# Fitting a minibinder to a Streptomyces acyl carrier protein

Our target was an acyl carrier protein from Streptomyces, a member of the family that ferries growing acyl chains between enzymes.

Target sequence: MSGENYRRFEEIVTANCPMAEAGKPLSPDVDLVELGMDSLQIVSTMLQLEEAFEVTLPEEHMTLETFTTPGHLWAFVELALGERSGGQLRT

Starting minibinder, 75 residues: PPSIIEAMIEYLERMAEELSERNSDFAEAAERLLETFIRRLRRAGGDEEAIAKEIRRFQKRFEFLKEFYKALEAQ

Here is the predicted structure of the unmutated complex.
């Protein structure tokens, strides 16, 4: 995974977790709901990730588990990134 | 047609205003999804395939939001 992409992801997630400490790395296993991610923060995080990575997160694969930890959410972003690059042109 | 899309957008904008007045986390989240949906509909313009795709996307995201909210209440 790209370190620059992950750092940008981490910044967005931290900004949407009121209980997270800024500038501190997020464990991939921390419970995002315990960090204060509720319905508003989930939508804000999803939309900010889409804008930052210029993707549309595939709602067909979106589950309650997707937003439980940074690890699950990052895997979801990586899925969207892979679909963007692999989908359209093969010349 | 464009006139149908414009009428739908006006309706959706009124819904967004009503949601913003309710002062709940769910209403705020729903408003954010709706505002994004409206913006994407405008970007799609008259492209019927893009419009249909955005409608389906909004419906699924709204259903996900409802499921998440119910799961939080069950805790």
């Amino acid at each position: 995974m790209s370190g620059e992409n992950y750092r940008r992801f981490e910044e967005i997630v931290t900004a949407n977790c009121p209980m997270a400490e800024a500038g501190k790395p997020l464990s991939p296993d921390v419970d995002l709901v315990e960090l204060g991610m509720d319905s508003l923060q989930i939508v804000s995080t999803m939309l900010q990730l889409e804008e930052a990575f210029e993707v549309t997160l595939p709602e067909e694969h979106m589950t309650l588990e997707t937003f439980t930890t940074p690890g699950h959410l990052w895997a979801f972003v990586e899925l969207a990134l892979g679909e963007r690059s692999g989908g359209q042109l093969r010349t | 047609p464009p006139s149908i899309i414009e009428a739908m957008i006006e309706y959706l904008e009124r819904m967004a205003e009503e949601l913003s007045e309710r002062n709940s986390d769910f209403a705020e989240a729903a408003e954010r999804l709706l505002e994004t949906f409206i913006r994407r509909l405008r970007r799609a313009g008259g492209d019927e395939e893009a419009i249909a795709k955005e409608i389906r996307r909004f419906q699924k995201r709204f259903e996900f939001l409802k499921e998440f909210y119910k799961a939080l209440e069950a805790q």

The site ran from the target's Asp38 and Ser39, along a largely hydrophobic helical face bearing Leu40, Val43, Met46 and Leu47, to the acidic Glu50 and Glu59, with Met62, Leu64 and Phe67 alongside. The binder faced it with its second and third helices.

Every structure and outcome here was computed, and none was measured. Each round changed the binder and compared the result with the parent, the best design so far.

## 1. A29G and F68Y

We checked A29G with F68Y in silico, and it looked like an upgrade. Gly29 gave up most of alanine's packing against the target's Ser39 and Val43. Tyr68 kept phenylalanine's contacts with target Asp38, Ser39, Ile42 and Leu64 and added a hydrogen bond to the Met37 backbone. That bond may explain the gain, though neither change was tested alone. Both were carried forward.

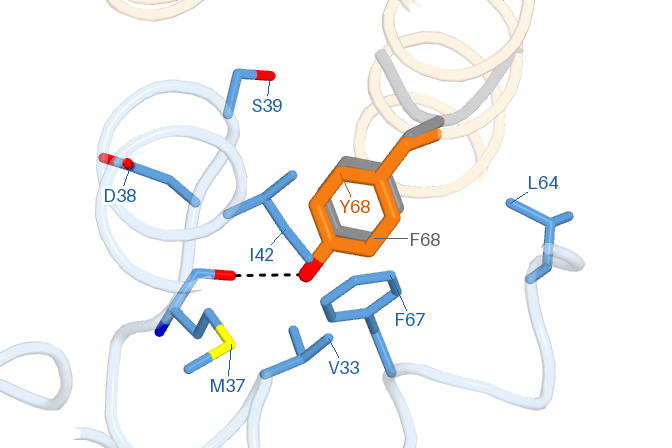
F68Y near target Met37, Asp38 and Ile42, with the old side chain gray, the new one orange and target residues blue. Here and below, any dashes link polar atoms that lie close in one sampled model; only those that persist from model to model count as bonds in the text.

## 2. K60V and L65N

When we introduced K60V and L65N, the model predicted looser binding. Val60 still touched the target's Glu59, but without a complementary charge. Asn65 lost leucine's contact with target Ser39 and set a polar amide against hydrophobic Val43. Either could have hurt, and the parent stayed.

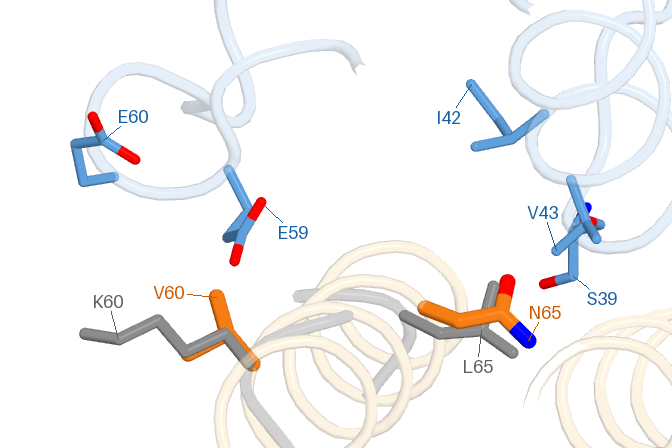
L65N and K60V with target Ser39, Val43 and Glu59.

## 3. L65K and L72A

L65K with L72A appeared severely detrimental to predicted binding, and the model could no longer place the binder reliably. Leu65 had covered the target's Ser39 and Val43, and Leu72 its Val33 and Asp38. Burying a charge beside Val43 was a plausible cause, although alanine also removed packing surface.

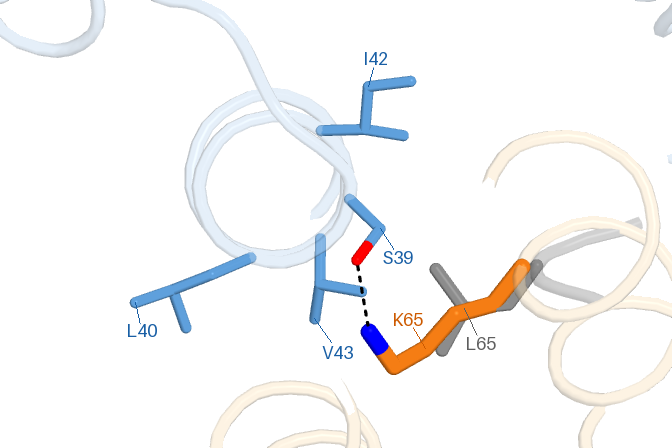
L65K beside target Ser39, Ile42 and Val43.

## 4. F26L

Checked computationally, F26L looked like a downgrade. Both side chains only grazed the target's Ser39, but the binder's neighboring Asp25 lost its contact with target Asp38. Perhaps the ring helped position this end of the helix, so that its effect was indirect. Phe26 stayed.

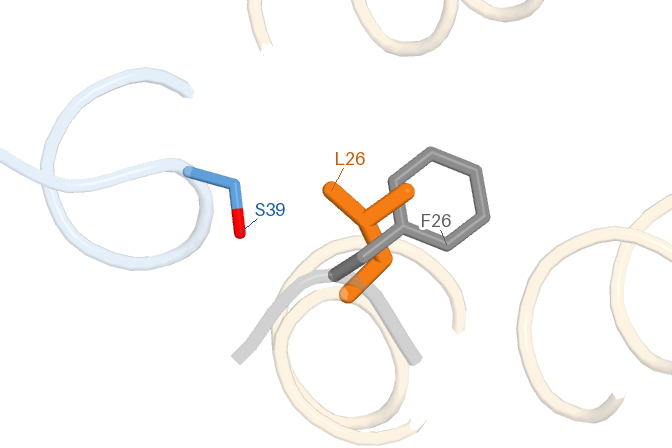
F26L near target Ser39.

## 5. D25S

With D25S, we saw tighter predicted binding. The binder's Asp25 had sat against the target's Asp38, negative charge against negative charge. Serine removed that repulsion, and it hydrogen-bonded to Asp38 and to the backbone of target Ser39 and Leu40. A small, neutral hydroxyl seemed to suit this spot, and the design became the parent.

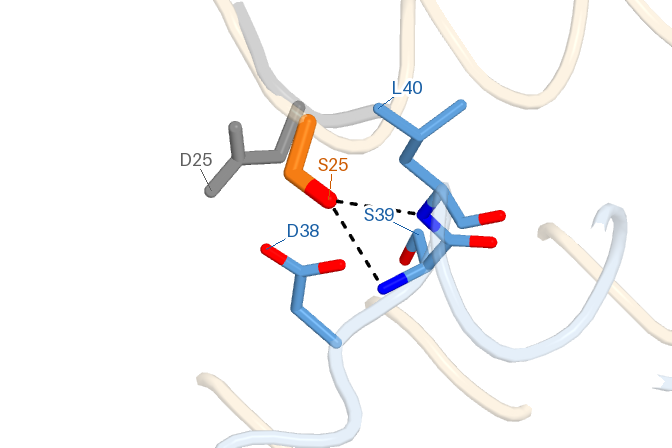
D25S with target Asp38, Ser39 and Leu40.

## 6. I5R and R61I

I5R with R61I appeared strongly detrimental in the model. Binder position 5 had no lasting target contact either way. Arg61, however, had packed against the target's Met46, formed salt bridges with Glu50 and Glu59, and hydrogen-bonded to the Leu57 backbone. Isoleucine offered only packing, on Met46 and Met62. The binder's Arg57 took over the Glu50 and Leu57 interactions, apparently without making up the loss.

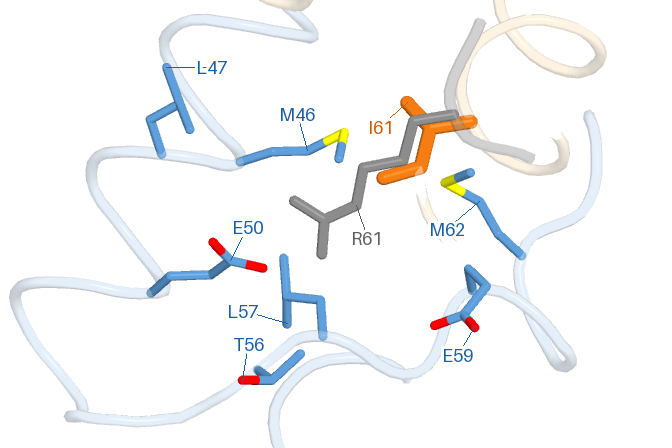
R61I among target Met46, Glu50, Leu57 and Glu59.

## 7. Y69H and L72Q

We checked Y69H with L72Q in silico, and it looked like a wash. His69, like tyrosine, merely brushed the target's Ser39. Gln72 traded leucine's packing on target Val33 for a hydrogen bond to the Met37 backbone, possibly an even exchange. We kept the parent.

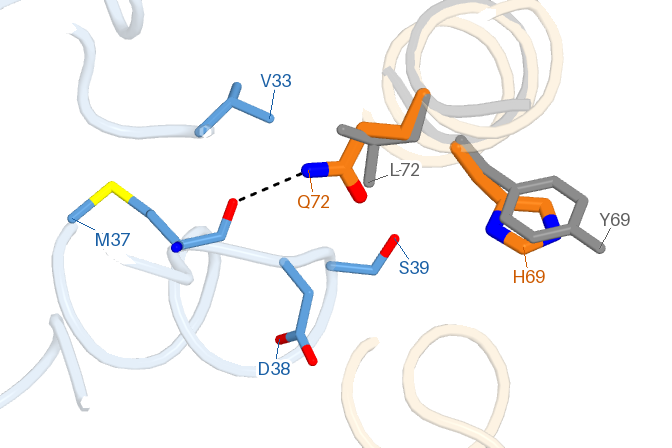
L72Q and Y69H near target Val33, Met37, Asp38 and Ser39.

## 8. T36L and L72R

Introducing T36L and L72R left predicted binding steady. Leu36 came hardly closer to the target's Leu47 than threonine had. Arg72 kept the contact with target Val33 but left Asp38, forming no salt bridge despite its charge. The binder's Arg40 also lost its bridge to target Glu50. Neither change was kept.

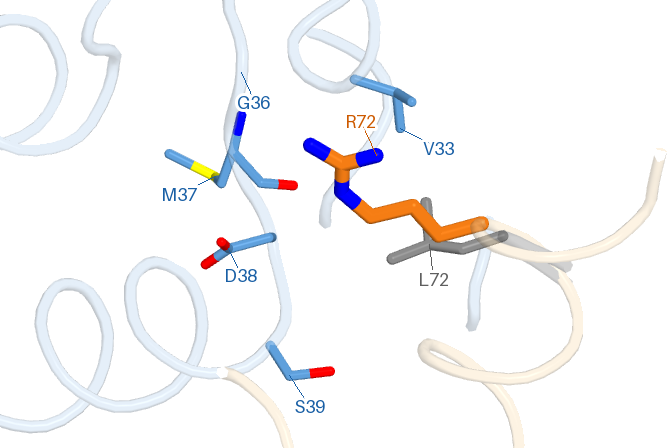
L72R near target Val33 and Asp38.

## 9. R61N and E67A

R61N with E67A appeared very damaging to predicted binding, leaving no dependable docked structure. Glu67 had only skimmed the target's Leu64, so suspicion fell mainly on Arg61. Asparagine is polar, but it lacks the charge and reach to link the target's Glu50 and Glu59.

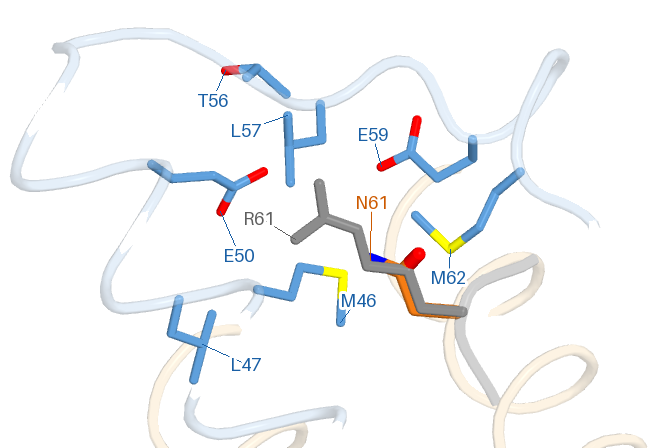
R61N laid onto the parent's pose, with target Met46, Glu50 and Glu59.

## 10. L33F and R57Y

In silico, L33F with R57Y looked like a major downgrade, again with no trustworthy pose. Leu33 had rested on the target's Val43, while Arg57 had packed against target Thr56 and paired with Glu59. Phenylalanine may have crowded the first contact, and tyrosine could not supply the salt bridge. We could not separate the two effects.

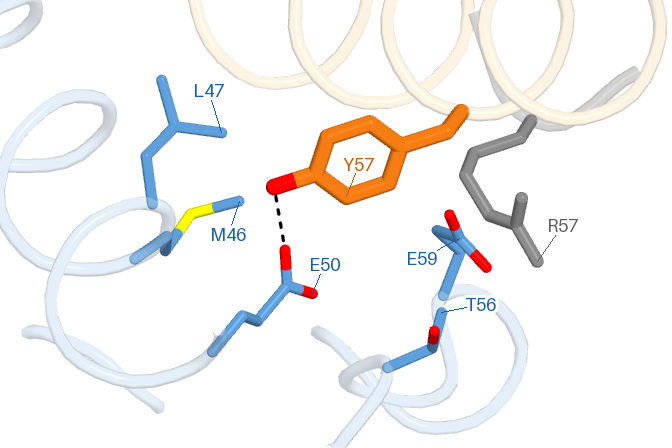
R57Y near target Glu50, Thr56 and Glu59.

## 11. E28K and L72N

When we introduced E28K and L72N, predicted binding tightened. Lys28 lay against the target's Leu40 as glutamate had, while bringing positive charge toward an acidic protein. Asn72 kept target Val33 but released Asp38. The binder's Glu73 now packed against Asp38 and hydrogen-bonded to target Ser39, through both side chain and backbone, while binder Ser25 lost its hydrogen bonds. The rearrangement may have been a net gain, and both changes went forward.

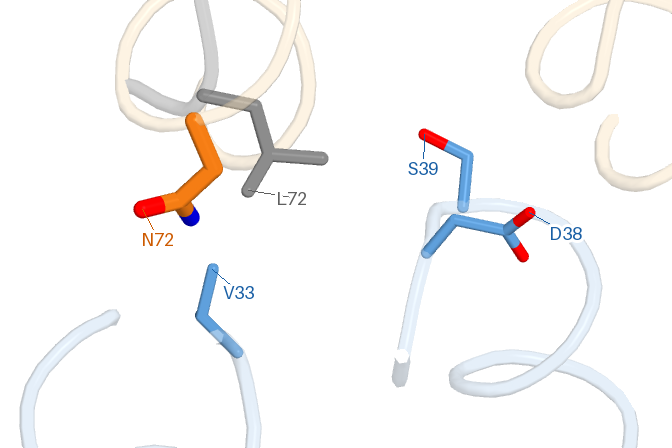
L72N with target Val33, Asp38 and Ser39.

## 12. A16L and N72Y

A16L with N72Y appeared inconsequential for predicted binding. Binder position 16 stayed clear of the target. Tyr72 reached beyond the target's Val33 to Leu64 and Thr68, but binder Arg61 and Tyr68 each lost some packing. A broader footprint brought no net benefit, so the parent remained.

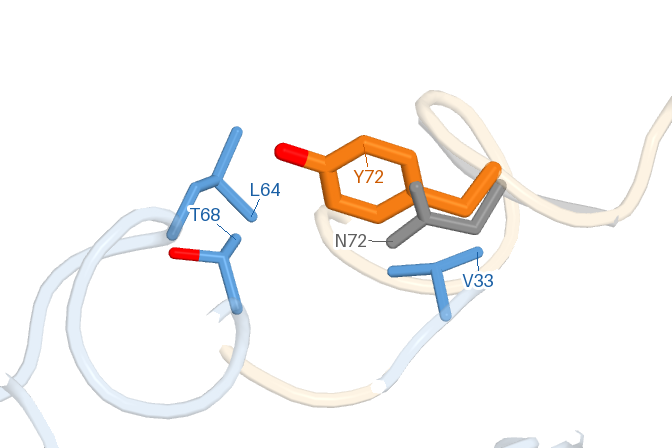
N72Y with target Val33, Leu64 and Thr68.

## 13. R57K and A71I

Checked in the model, R57K with A71I came out about even. Lys57 still touched the target's Glu59 but lost arginine's salt bridge and its contact with Thr56. Ile71 packed against target Leu64, which alanine had scarcely reached. The effects may have cancelled, or both may have been small. Neither was adopted.

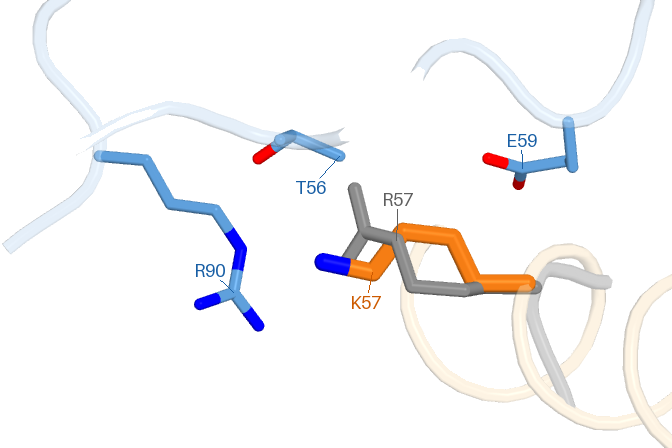
R57K near target Thr56 and Glu59.

## 14. F64Y and E73F

With F64Y and E73F, we saw far looser predicted binding, and the binder shifted. Phe64 had nestled among the target's Met62, Thr63, Leu64 and Phe67. Tyr64 kept only Met62 of these and moved toward Ser39, Ile42 and Val43. Phe73 lost glutamate's hydrogen bonds to target Ser39 and made no stable contact. A hydroxyl may have been unwelcome in Phe64's hydrophobic niche, but either change could have driven the shift.

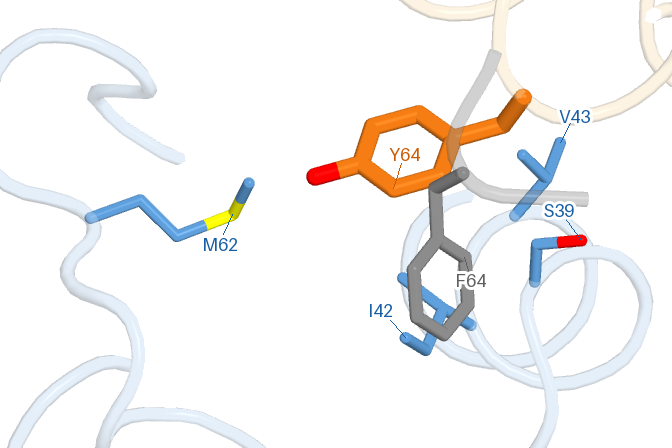
F64Y with the old binder laid onto the new pose, near target Ser39, Ile42, Val43 and Met62.

## 15. L65I and E73K

L65I with E73K appeared detrimental to predicted binding. Ile65 held the target's Val43 but lost Ser39, suggesting that shape mattered here as well as hydrophobicity. Lys73 abandoned glutamate's contacts with target Asp38 and Ser39, even though its charge might have seemed a better match for Asp38. The parent stayed.

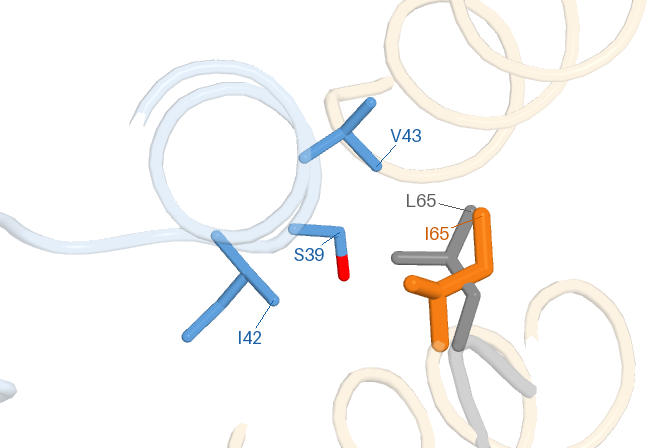
L65I beside target Ser39, Ile42 and Val43.

## 16. L33T and R43G

We checked L33T with R43G in silico, and it looked like a steep downgrade, with no convincing complex. Threonine is shorter and more polar than the leucine that had covered the target's Val43. The binder's Arg43 had made no consistent target contact, but glycine there could have destabilized the second helix, so the cause remained open.

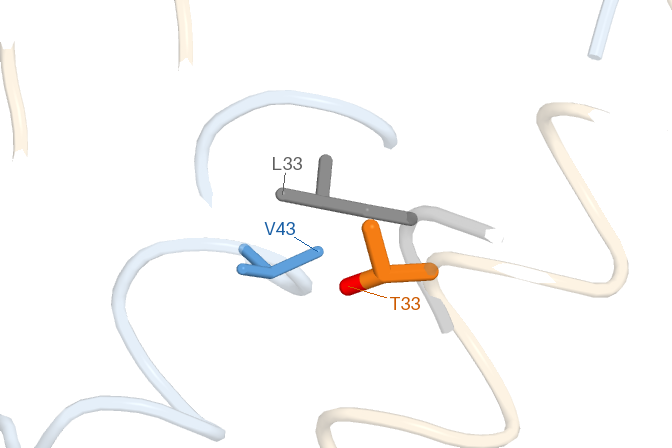
L33T laid onto the parent's pose, beside target Val43.

## 17. E35L and K53E

Introducing E35L and K53E gave tighter predicted binding. Neither position held a contact with the target, before or after. Elsewhere, binder Ser25 regained its hydrogen bond to target Asp38, and binder Arg56 formed a salt bridge with target Glu59, while binder Tyr68 slipped off Ser39. Any benefit was presumably indirect, and the contacts did not reveal how it arose. This became the parent.

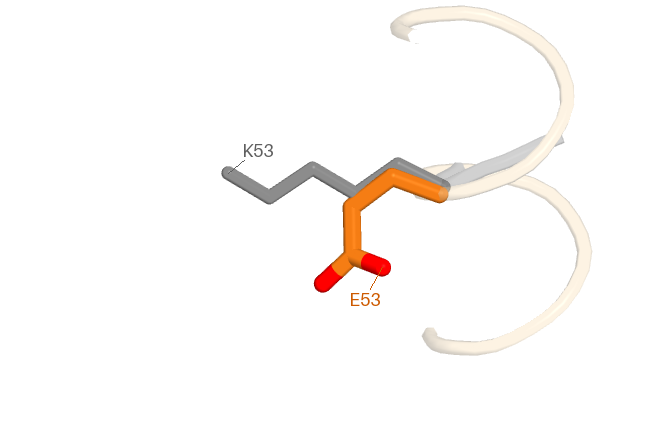
K53E, with no target residue close enough to be drawn.

## 18. K60R and R61I

K60R with R61I appeared detrimental in the model. Arg60 gained a salt bridge to the target's Glu59, but Ile61 kept only packing, on target Met46 and Glu59. Binder Arg57 again stepped in at target Glu50 and Leu57, while binder Ser25 and Arg56 lost the interactions they had just gained. A neighboring arginine seemed an incomplete substitute for Arg61, and the parent stood.

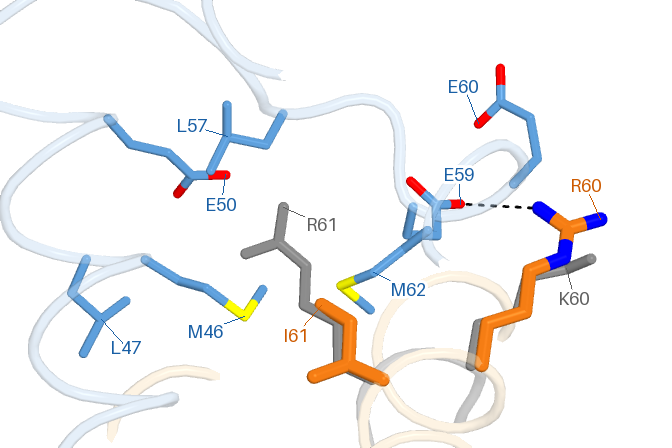
R61I and K60R with target Met46, Glu50, Leu57 and Glu59.

## What this target wanted

The best design came from round 17 and carried D25S, E28K, A29G, E35L, K53E, F68Y and L72N. It was predicted to bind far better than the start, with a confidently modelled interface.

Final sequence: PPSIIEAMIEYLERMAEELSERNSSFAKGAERLLLTFIRRLRRAGGDEEAIAEEIRRFQKRFEFLKEYYKANEAQ

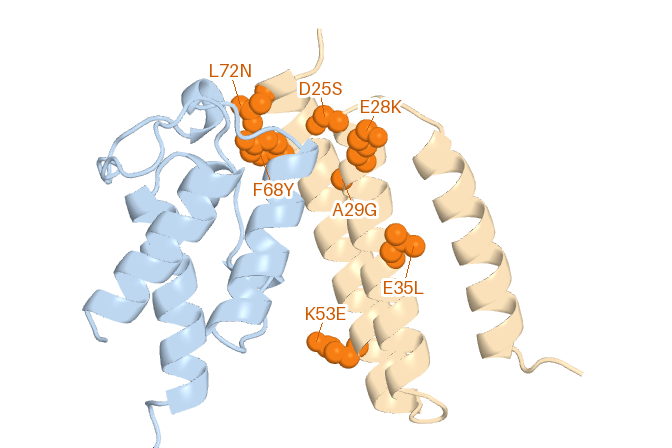
The final complex, with the target pale blue, the binder pale orange and the side chains that differ from the start as orange spheres.

The predictions favored a hydrophobic center on the binder: Leu33 and Leu65 against the target's Val43, and Phe64 among its Met62, Leu64 and Phe67. At the acidic Glu50 and Glu59, they favored long, positive side chains, above all the binder's Arg61, supported by Arg40, Arg56, Arg57 and Lys60. Around the target's Met37 to Leu40, they favored well-placed hydrogen-bonding groups from binder Ser25, Tyr68 and Glu73, with the Phe26 ring retained. Binder position 72 accepted varied side chains.

The predictions argued against an aspartate at binder position 25, facing the target's Asp38, and against replacing Arg61 or disturbing the hydrophobic center with polar or differently shaped residues. Only D25S and F26L were tested alone, so the other preferences remain inferences from paired changes.